The binder covers a helical surface of the lactose/cellobiose-specific IIA subunit of a Bacillales phosphotransferase system (PTS). Nonpolar side chains, alanines and glycines lie there among acidic residues and histidines.

Target sequence: MVSETIEISPEDIFGLIALSGDAKASYHQAMLLMQEGKKEEAEAAVVAGDATLKEAHAIQTKFVTLEAQGKSATVGVLMVHAQDHLMNTILVKEMLGYMMNMQNEINELKGMDQQ

Starting minibinder, 90 residues: SIEDVIRELAELGLKFLKNNPSLLKRSGKSAKRLIKLKAKSSETKQRVSEMSDLATKIAKKVIKELGISDVSDEQVKDVVAIIVLYLVFN

A model of the two together, with the target as the first chain:
């Protein structure tokens, strides 16, 4: 049986790169804010990062959904790299989650948790 | 070549800009901030500067060659920042 072949949109490739970097920047900002004792601003930066990551993930879901429907795409190295960028951003989110919790505990021990 | 990769990324970024001007602006600002955070050594700062200059030159050449109108210098800088973040800190 012959499956349908599709072209990955150039717009979506750059979108993955741009939005993954954007989300990663928000997660780094969250950690900096928590180190400064600015807990509410740090949590807001996590929320912003999560919203941006959801946008990037929607692009990935689009491709996965098409493959599940029996459609396939030629995948170039740049698209593979873009997906790696997204996966790295997800890892940053998970690791910074642990680090945020540890930093918050340090801040509480130092009496900085009012922010 | 690195120039060929930059040219491809610039073309993709300009296509993304056409339909996503607000997202490009937001993501470009974020990229600039993260570059500043990550570029700690003089060697890394130099590499960022050189990559930014090269990507800017190539993006402007692509804009001219493809006849793209209504792209500001600020928008070029945003596209370049995303490219530099991706290539230097990959």
């Amino acid at each position: 049986m012959v499956s349908e072949t599709i072209e990955i949109s150039p717009e979506d490739i750059f979108g993955l790169i741009a939005l993954s970097g954007d989300a990663k920047a928000s997660y780094h900002q969250a950690m900096l804010l928590m180190q400064e004792g600015k807990k509410e601003e740090a949590e807001a930066a996590v929320v912003a990062g999560d919203a941006t990551l959801k946008e990037a993930h929607a692009i990935q879901t689009k491709f996965v959904t098409l493959e599940a429907q029996g459609k396939s795409a030629t995948v170039g190295v740049l698209m593979v790299h873009a997906q790696d960028h997204l996966m790295n951003t997800i890892l940053v989110k998970e690791m910074l989650g642990y680090m945020m919790n540890m930093q918050n505990e340090i801040n509480e021990l130092k009496g900085m948790d009012q922010q | 070549s690195i120039e060929d990769v930059i040219r491809e990324l610039a073309e993709l970024g300009l296509k993304f800009l056409k339909n996503n001007p607000s997202l490009l602006k937001r993501s470009g600002k974020s990229a600039k901030r993260l570059i500043k955070l990550k570029a700690k050594s003089s060697e890394t700062k130099q590499r960022v500067s050189e990559m930014s200059d090269l990507a800017t030159k190539i993006a402007k050449k692509v804009i001219k060659e493809l006849g793209i109108s209504d792209v500001s210098d600020e928008q070029v800088k945003d596209v370049v920042a995303i490219i530099v973040l991706y290539l230097v800190f990959n």

The structures and binding effects described here are computed, so they are plausible estimates at best and none is a measurement. Each mutant is made from, and compared with, the parent sequence, meaning the best design so far.

## Mutant 1

What does G13Y+F16M do in the binder's first helix?

Prediction: Computed binding goes down sharply. Binder Phe16 rests against target Glu11, Phe14 and Gly15, while Gly13 grazes Phe14. The mutant cannot be placed reliably, perhaps because tyrosine crowds the interface or methionine poorly replaces a flat ring.

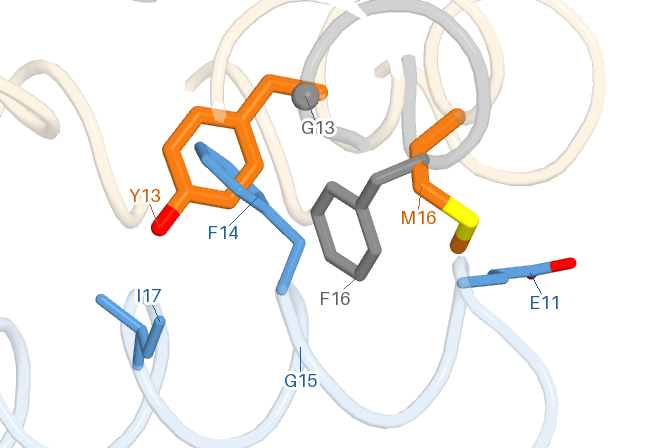
F16M and G13Y, overlaid on the parent's pose near target Glu11, Phe14 and Gly15, with old side chains gray, new ones orange and target residues blue. Throughout, dashed lines are the polar contacts of just the one model drawn; only those that persist from model to model count as bonds in the text.

## Mutant 2

How does L34Q+L37P fare in the second helix?

Prediction: The pair is strongly deleterious. Binder Leu34 covers target Lys24, Ala25 and His28, and Leu37 meets target Leu32. No dependable complex emerges; a polar amide and a helix-breaking proline are both plausible causes.

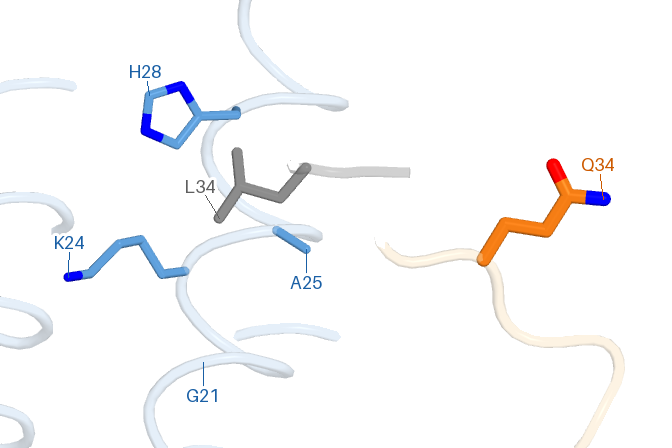
L34Q, overlaid on the parent's pose beside target Lys24, Ala25 and His28.

## Mutant 3

What follows from L12W+Y86L?

Prediction: Computed binding goes down. Binder Trp12 keeps leucine's contacts with target Pro10, Ile13 and Phe14 and adds Leu78. In the fourth helix, Leu86 meets target Ile17, His81 and His85, as tyrosine does. These contacts do not explain the decline.

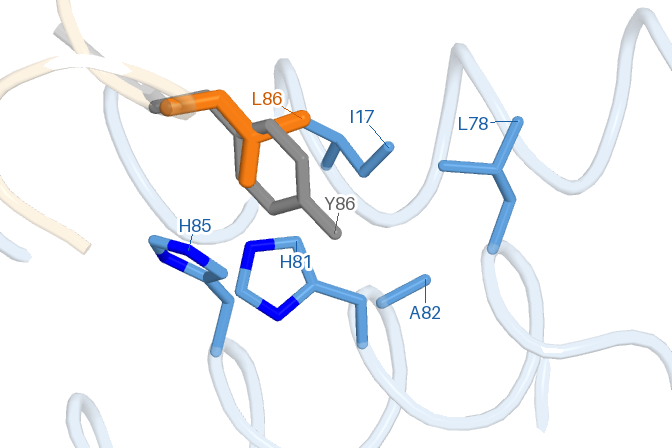
Y86L beside target Ile17, His81 and His85.

## Mutant 4

What is the effect of L34Q+I82L?

Prediction: It is strongly deleterious, leaving no trustworthy binding arrangement. Binder Ile82 normally sits on target Phe14 and Ala18. Leucine's different branching may fit poorly there, or Gln34 may weaken packing around target Ala25.

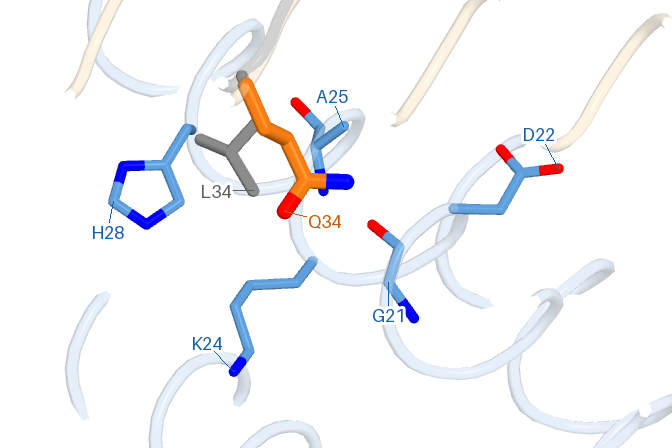
L34Q, overlaid on the parent's pose near target Gly21, Ala25 and His28.

## Mutant 5

How does the binder respond to L12I+N20M?

Prediction: Computed binding falls steeply, and the binder's placement becomes uncertain. Methionine cannot reproduce the hydrogen bond from loop residue Asn20 to target Glu11, while isoleucine reshapes the side chain facing target Pro10, Ile13 and Phe14. Either could matter.

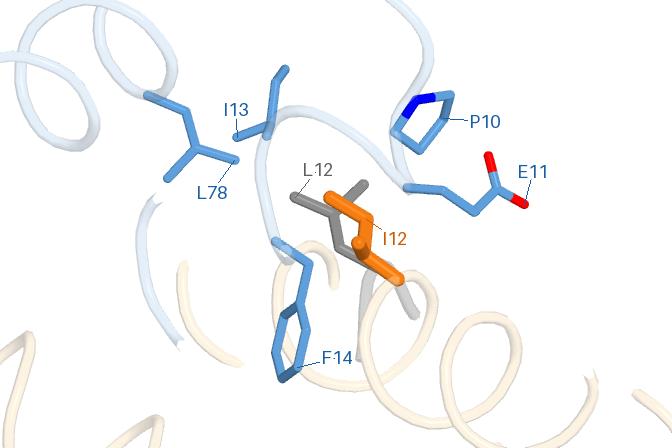
L12I near target Pro10, Ile13 and Phe14.

## Mutant 6

What does L23K do in the second helix?

Prediction: The change is beneficial and enters the parent sequence. Binder position 23 trades nonpolar contact with target Leu19 for a salt bridge to target Glu55. Lysine's long, positively charged side chain probably suits this acidic neighborhood. Binder Leu12 also gains contact with target Leu78.

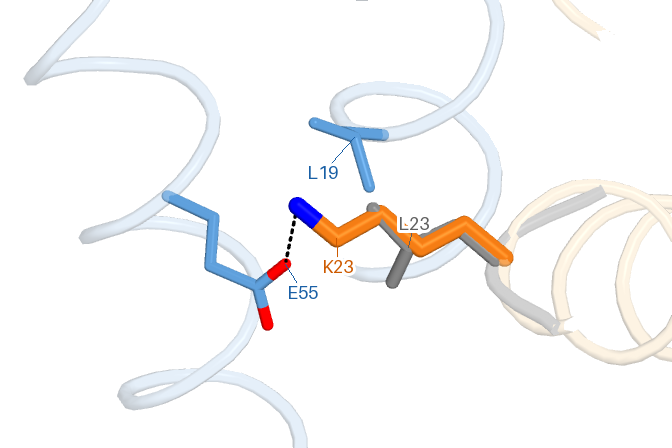
L23K with target Leu19 and Glu55.

## Mutant 7

What happens with E8L+L9V?

Prediction: Computed binding goes down. Both original first-helix residues lean on target Leu78. Binder Leu8 still does, but the shorter Val9 meets target Phe14 instead. The cost could lie in that shift or in losing glutamate's charge.

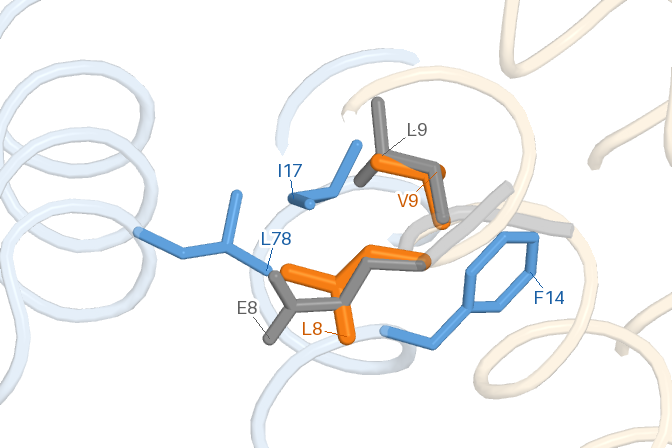
E8L and L9V near target Phe14, Ile17 and Leu78.

## Mutant 8

How does K15E+Y86S compare?

Prediction: Computed binding goes up, and both changes are carried forward. Binder position 15 reverses charge but stays against target Pro10. Of tyrosine's contacts with target Ile17, Leu78, His81 and His85, Ser86 keeps only the last, while binder Asn20 gains a hydrogen bond to target Glu11. A small polar residue may suit the histidines, though neither change is tested alone.

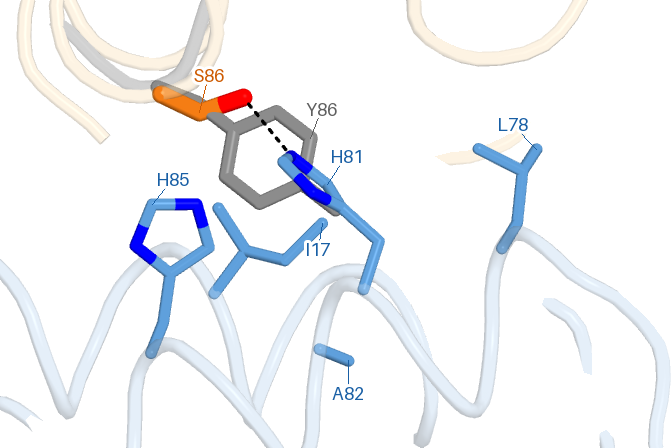
Y86S near target Ile17, Leu78, His81 and His85.

## Mutant 9

What comes of S27I?

Prediction: This change is deleterious. Binder Ser27 nestles against target Ala18 and Asp22, hydrogen-bonding to the latter. Isoleucine adds contact with target Leu19 but loses that bond, probably leaving the carboxylate beside an unsuitable nonpolar group.

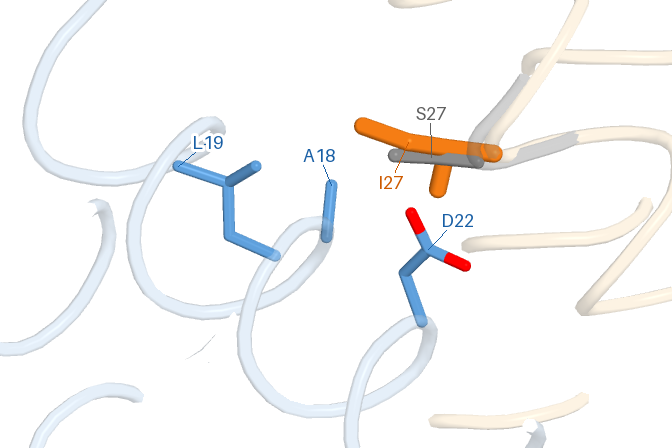
S27I against target Ala18, Leu19 and Asp22.

## Mutant 10

What does L34Q do by itself?

Prediction: Computed binding drops sharply. Binder Gln34 still touches target Ala25 and His28 but no longer Lys24, and binder Ser27 and Ser86 also lose packing. This patch seems to need a hydrophobic partner, which could account for the earlier L34Q pairs too.

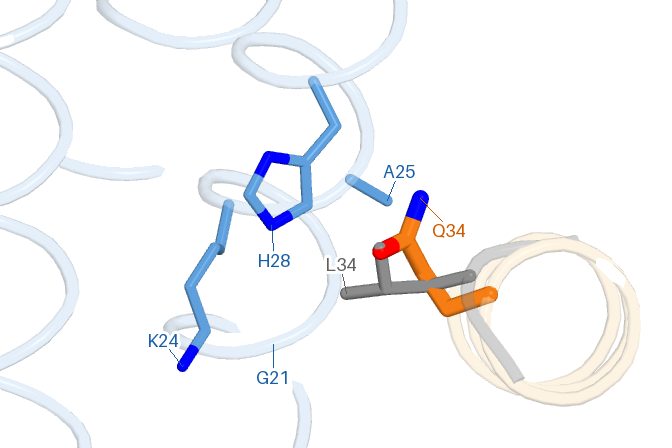
L34Q beside target Lys24, Ala25 and His28.

## Mutant 11

Where does L12V+I82R lead?

Prediction: The combination is strongly deleterious, with no reliable docked structure. Arginine brings a long, charged side chain to the nonpolar spot that binder Ile82 occupies on target Phe14 and Ala18. That is a likely mismatch, although Val12 may also disturb packing near target Pro10.

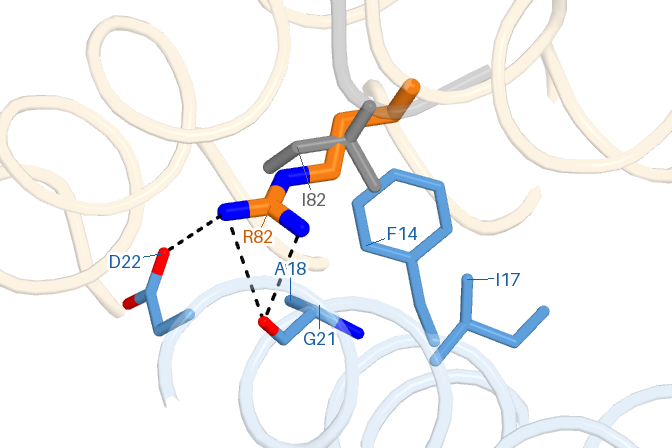
I82R near target Phe14, Ile17 and Ala18.

## Mutant 12

And what of E8S+L24P?

Prediction: Computed binding declines. Binder Ser8 only brushes target Leu78, where glutamate makes fuller contact, and Pro24 loses leucine's light touch on target Phe14. Proline may also strain the second helix, since it cannot donate a backbone hydrogen bond.

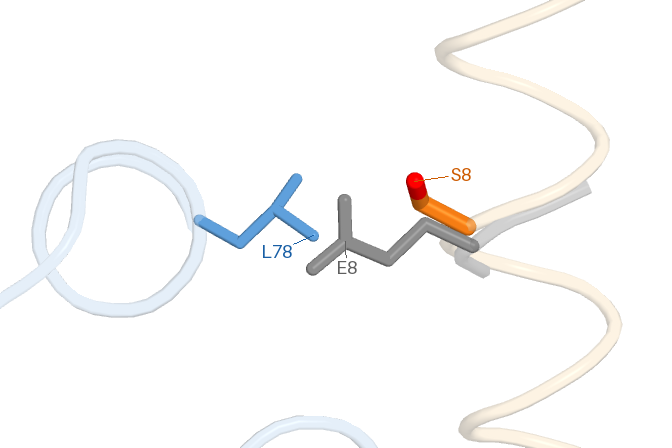
E8S beside target Leu78.

## Mutant 13

How does E8Q+G13I turn out?

Prediction: It is strongly deleterious, and no convincing complex forms. Binder Glu8 ordinarily lies against target Leu78, with Gly13 close to target Phe14. Both bulky replacements for this glycine accompany large losses, suggesting little room, but each comes with a second change.

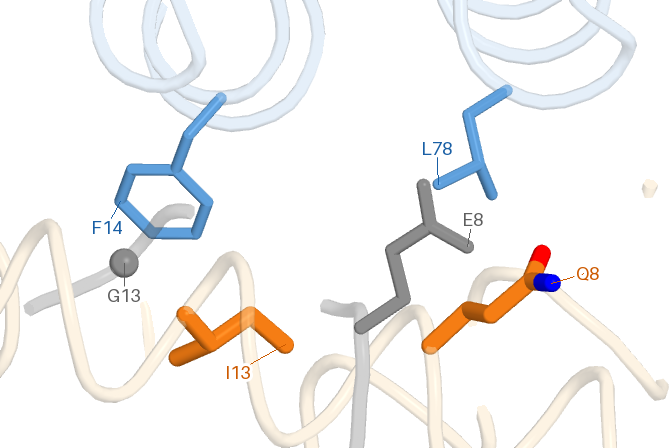
G13I and E8Q near target Phe14 and Leu78.

## Mutant 14

What does K23H+S27D bring?

Prediction: Computed binding goes far down. Binder His23 scarcely reaches target Glu55, so the salt bridge disappears. Asp27 replaces serine's hydrogen bond to target Asp22 with a close approach of two negative charges. Both probably work against this acidic patch.

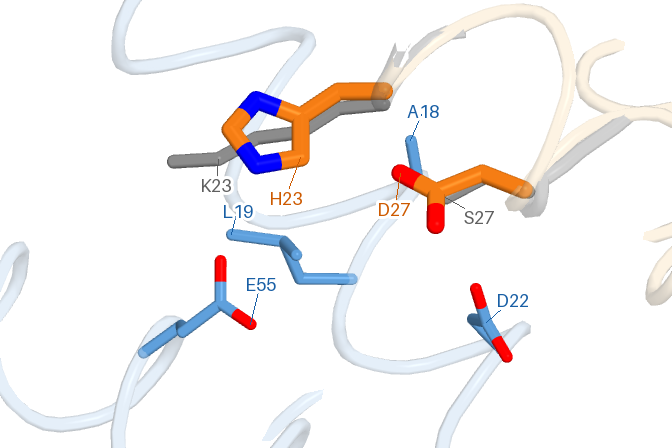
K23H and S27D near target Ala18, Asp22 and Glu55.

## Mutant 15

What results from V79W+I82Y in the fourth helix?

Prediction: The changes are strongly deleterious. Binder Val79 skims target Phe14, and Ile82 fits against target Phe14 and Ala18. Two large rings may overfill this space, though the mutant's position is too uncertain to show it.

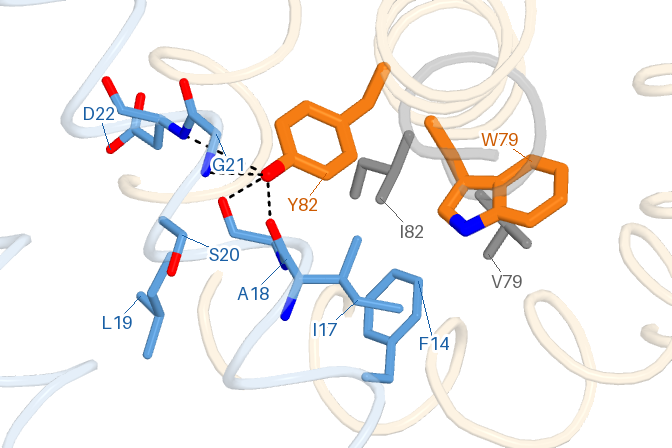
V79W and I82Y near target Phe14, Ile17 and Ala18.

## Mutant 16

How does F16N+N20Y affect the interface?

Prediction: Computed binding falls a long way. Binder Asn16 hydrogen-bonds to the backbone of target Glu11 and still meets Phe14, but loses phenylalanine's contact with target Gly15. Tyr20 touches Glu11 without asparagine's hydrogen bond. The new polar contact apparently cannot offset these losses.

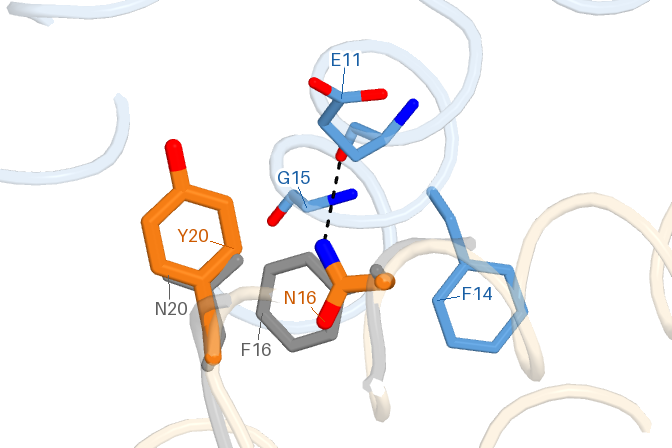
F16N and N20Y beside target Glu11, Phe14 and Gly15.

## Mutant 17

What is the outcome of L12G+L85E?

Prediction: The pair is beneficial and joins the parent sequence. Binder Gly12 gives up leucine's packing on target Pro10, Ile13 and Phe14 for only faint contacts. Binder position 85 goes from grazing target Gly21 to grazing His85. Binder Phe16 now reaches target Leu19, so the first helix may settle differently. Yet binder Asn20 loses its bond to target Glu11 and binder Glu15 approaches that like charge, so the contacts leave the gain largely unexplained.

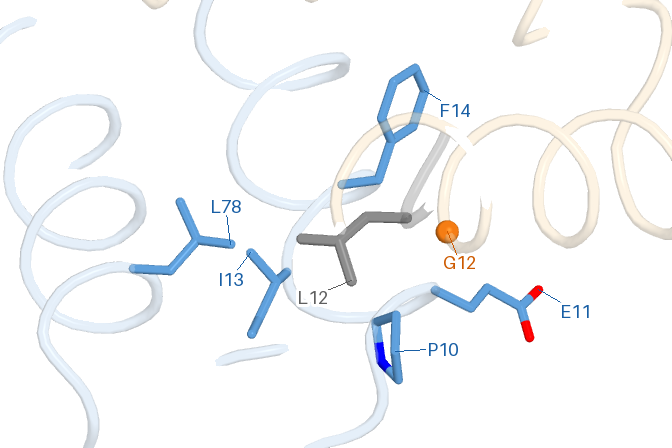
L12G near target Pro10, Glu11, Ile13 and Phe14.

## Mutant 18

What does L9V do alone?

Prediction: It is neutral, and the parent sequence stays. Binder Val9 retains contact with target Leu78 and adds Phe14, so either aliphatic residue seems adequate. This hints that E8L is the costly half of mutant 7, although the surrounding sequence differs.

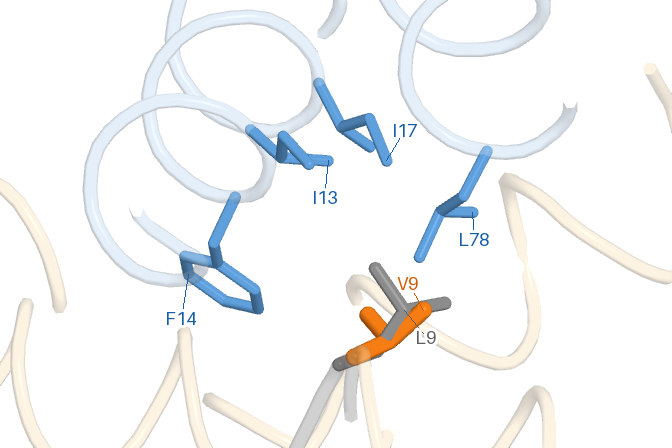
L9V beside target Phe14 and Leu78.

## Mutant 19

How does L34F fare?

Prediction: Computed binding is about unchanged, and leucine is kept. Binder Phe34 also covers target Ala25 and His28, touching Lys24 instead of Gly21, while binder Arg26 loses its salt bridge to target Glu55. Set beside L34Q, this suggests that hydrophobicity matters more here than exact shape.

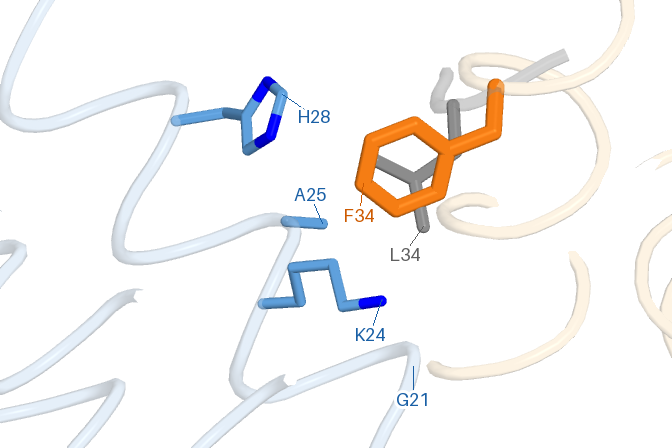
L34F against target Gly21, Lys24, Ala25 and His28.

## The best design

Mutant 17, carrying L12G+K15E+L23K+L85E+Y86S, is the best overall. It is predicted to bind far better than the start, through a confidently modelled interface.

Final sequence: SIEDVIRELAEGGLEFLKNNPSKLKRSGKSAKRLIKLKAKSSETKQRVSEMSDLATKIAKKVIKELGISDVSDEQVKDVVAIIVESLVFN

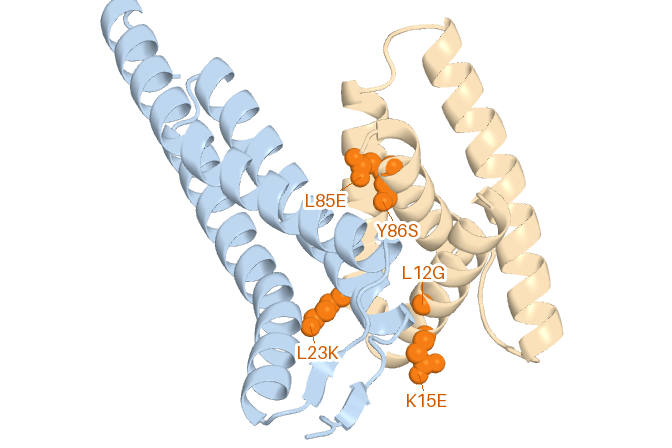
The whole final complex, with the target pale blue, the binder pale orange and side chains that differ from the start as orange spheres.

## What this target wants

The predictions favor nonpolar cover along the target helix: binder Phe16 over target Phe14 and Gly15, Ile82 on target Phe14 and Ala18, and leucine or phenylalanine at position 34 against target Ala25 and His28. At target Asp22 and Glu55, they favor positive charges and small hydrogen-bond donors, supplied by binder Lys23, Arg26, Ser27 and Ser30. Small residues suit binder positions 12 and 86, with Ser86 hydrogen-bonding to target His81 and His85, though both arrive in paired changes.

The clearest choices to avoid in the binder are glutamine at 34 and isoleucine at 27. Paired changes also argue, less directly, against an acid at 27, bulk at 13 or 79, replacing Phe16 or Ile82, and proline in the second helix.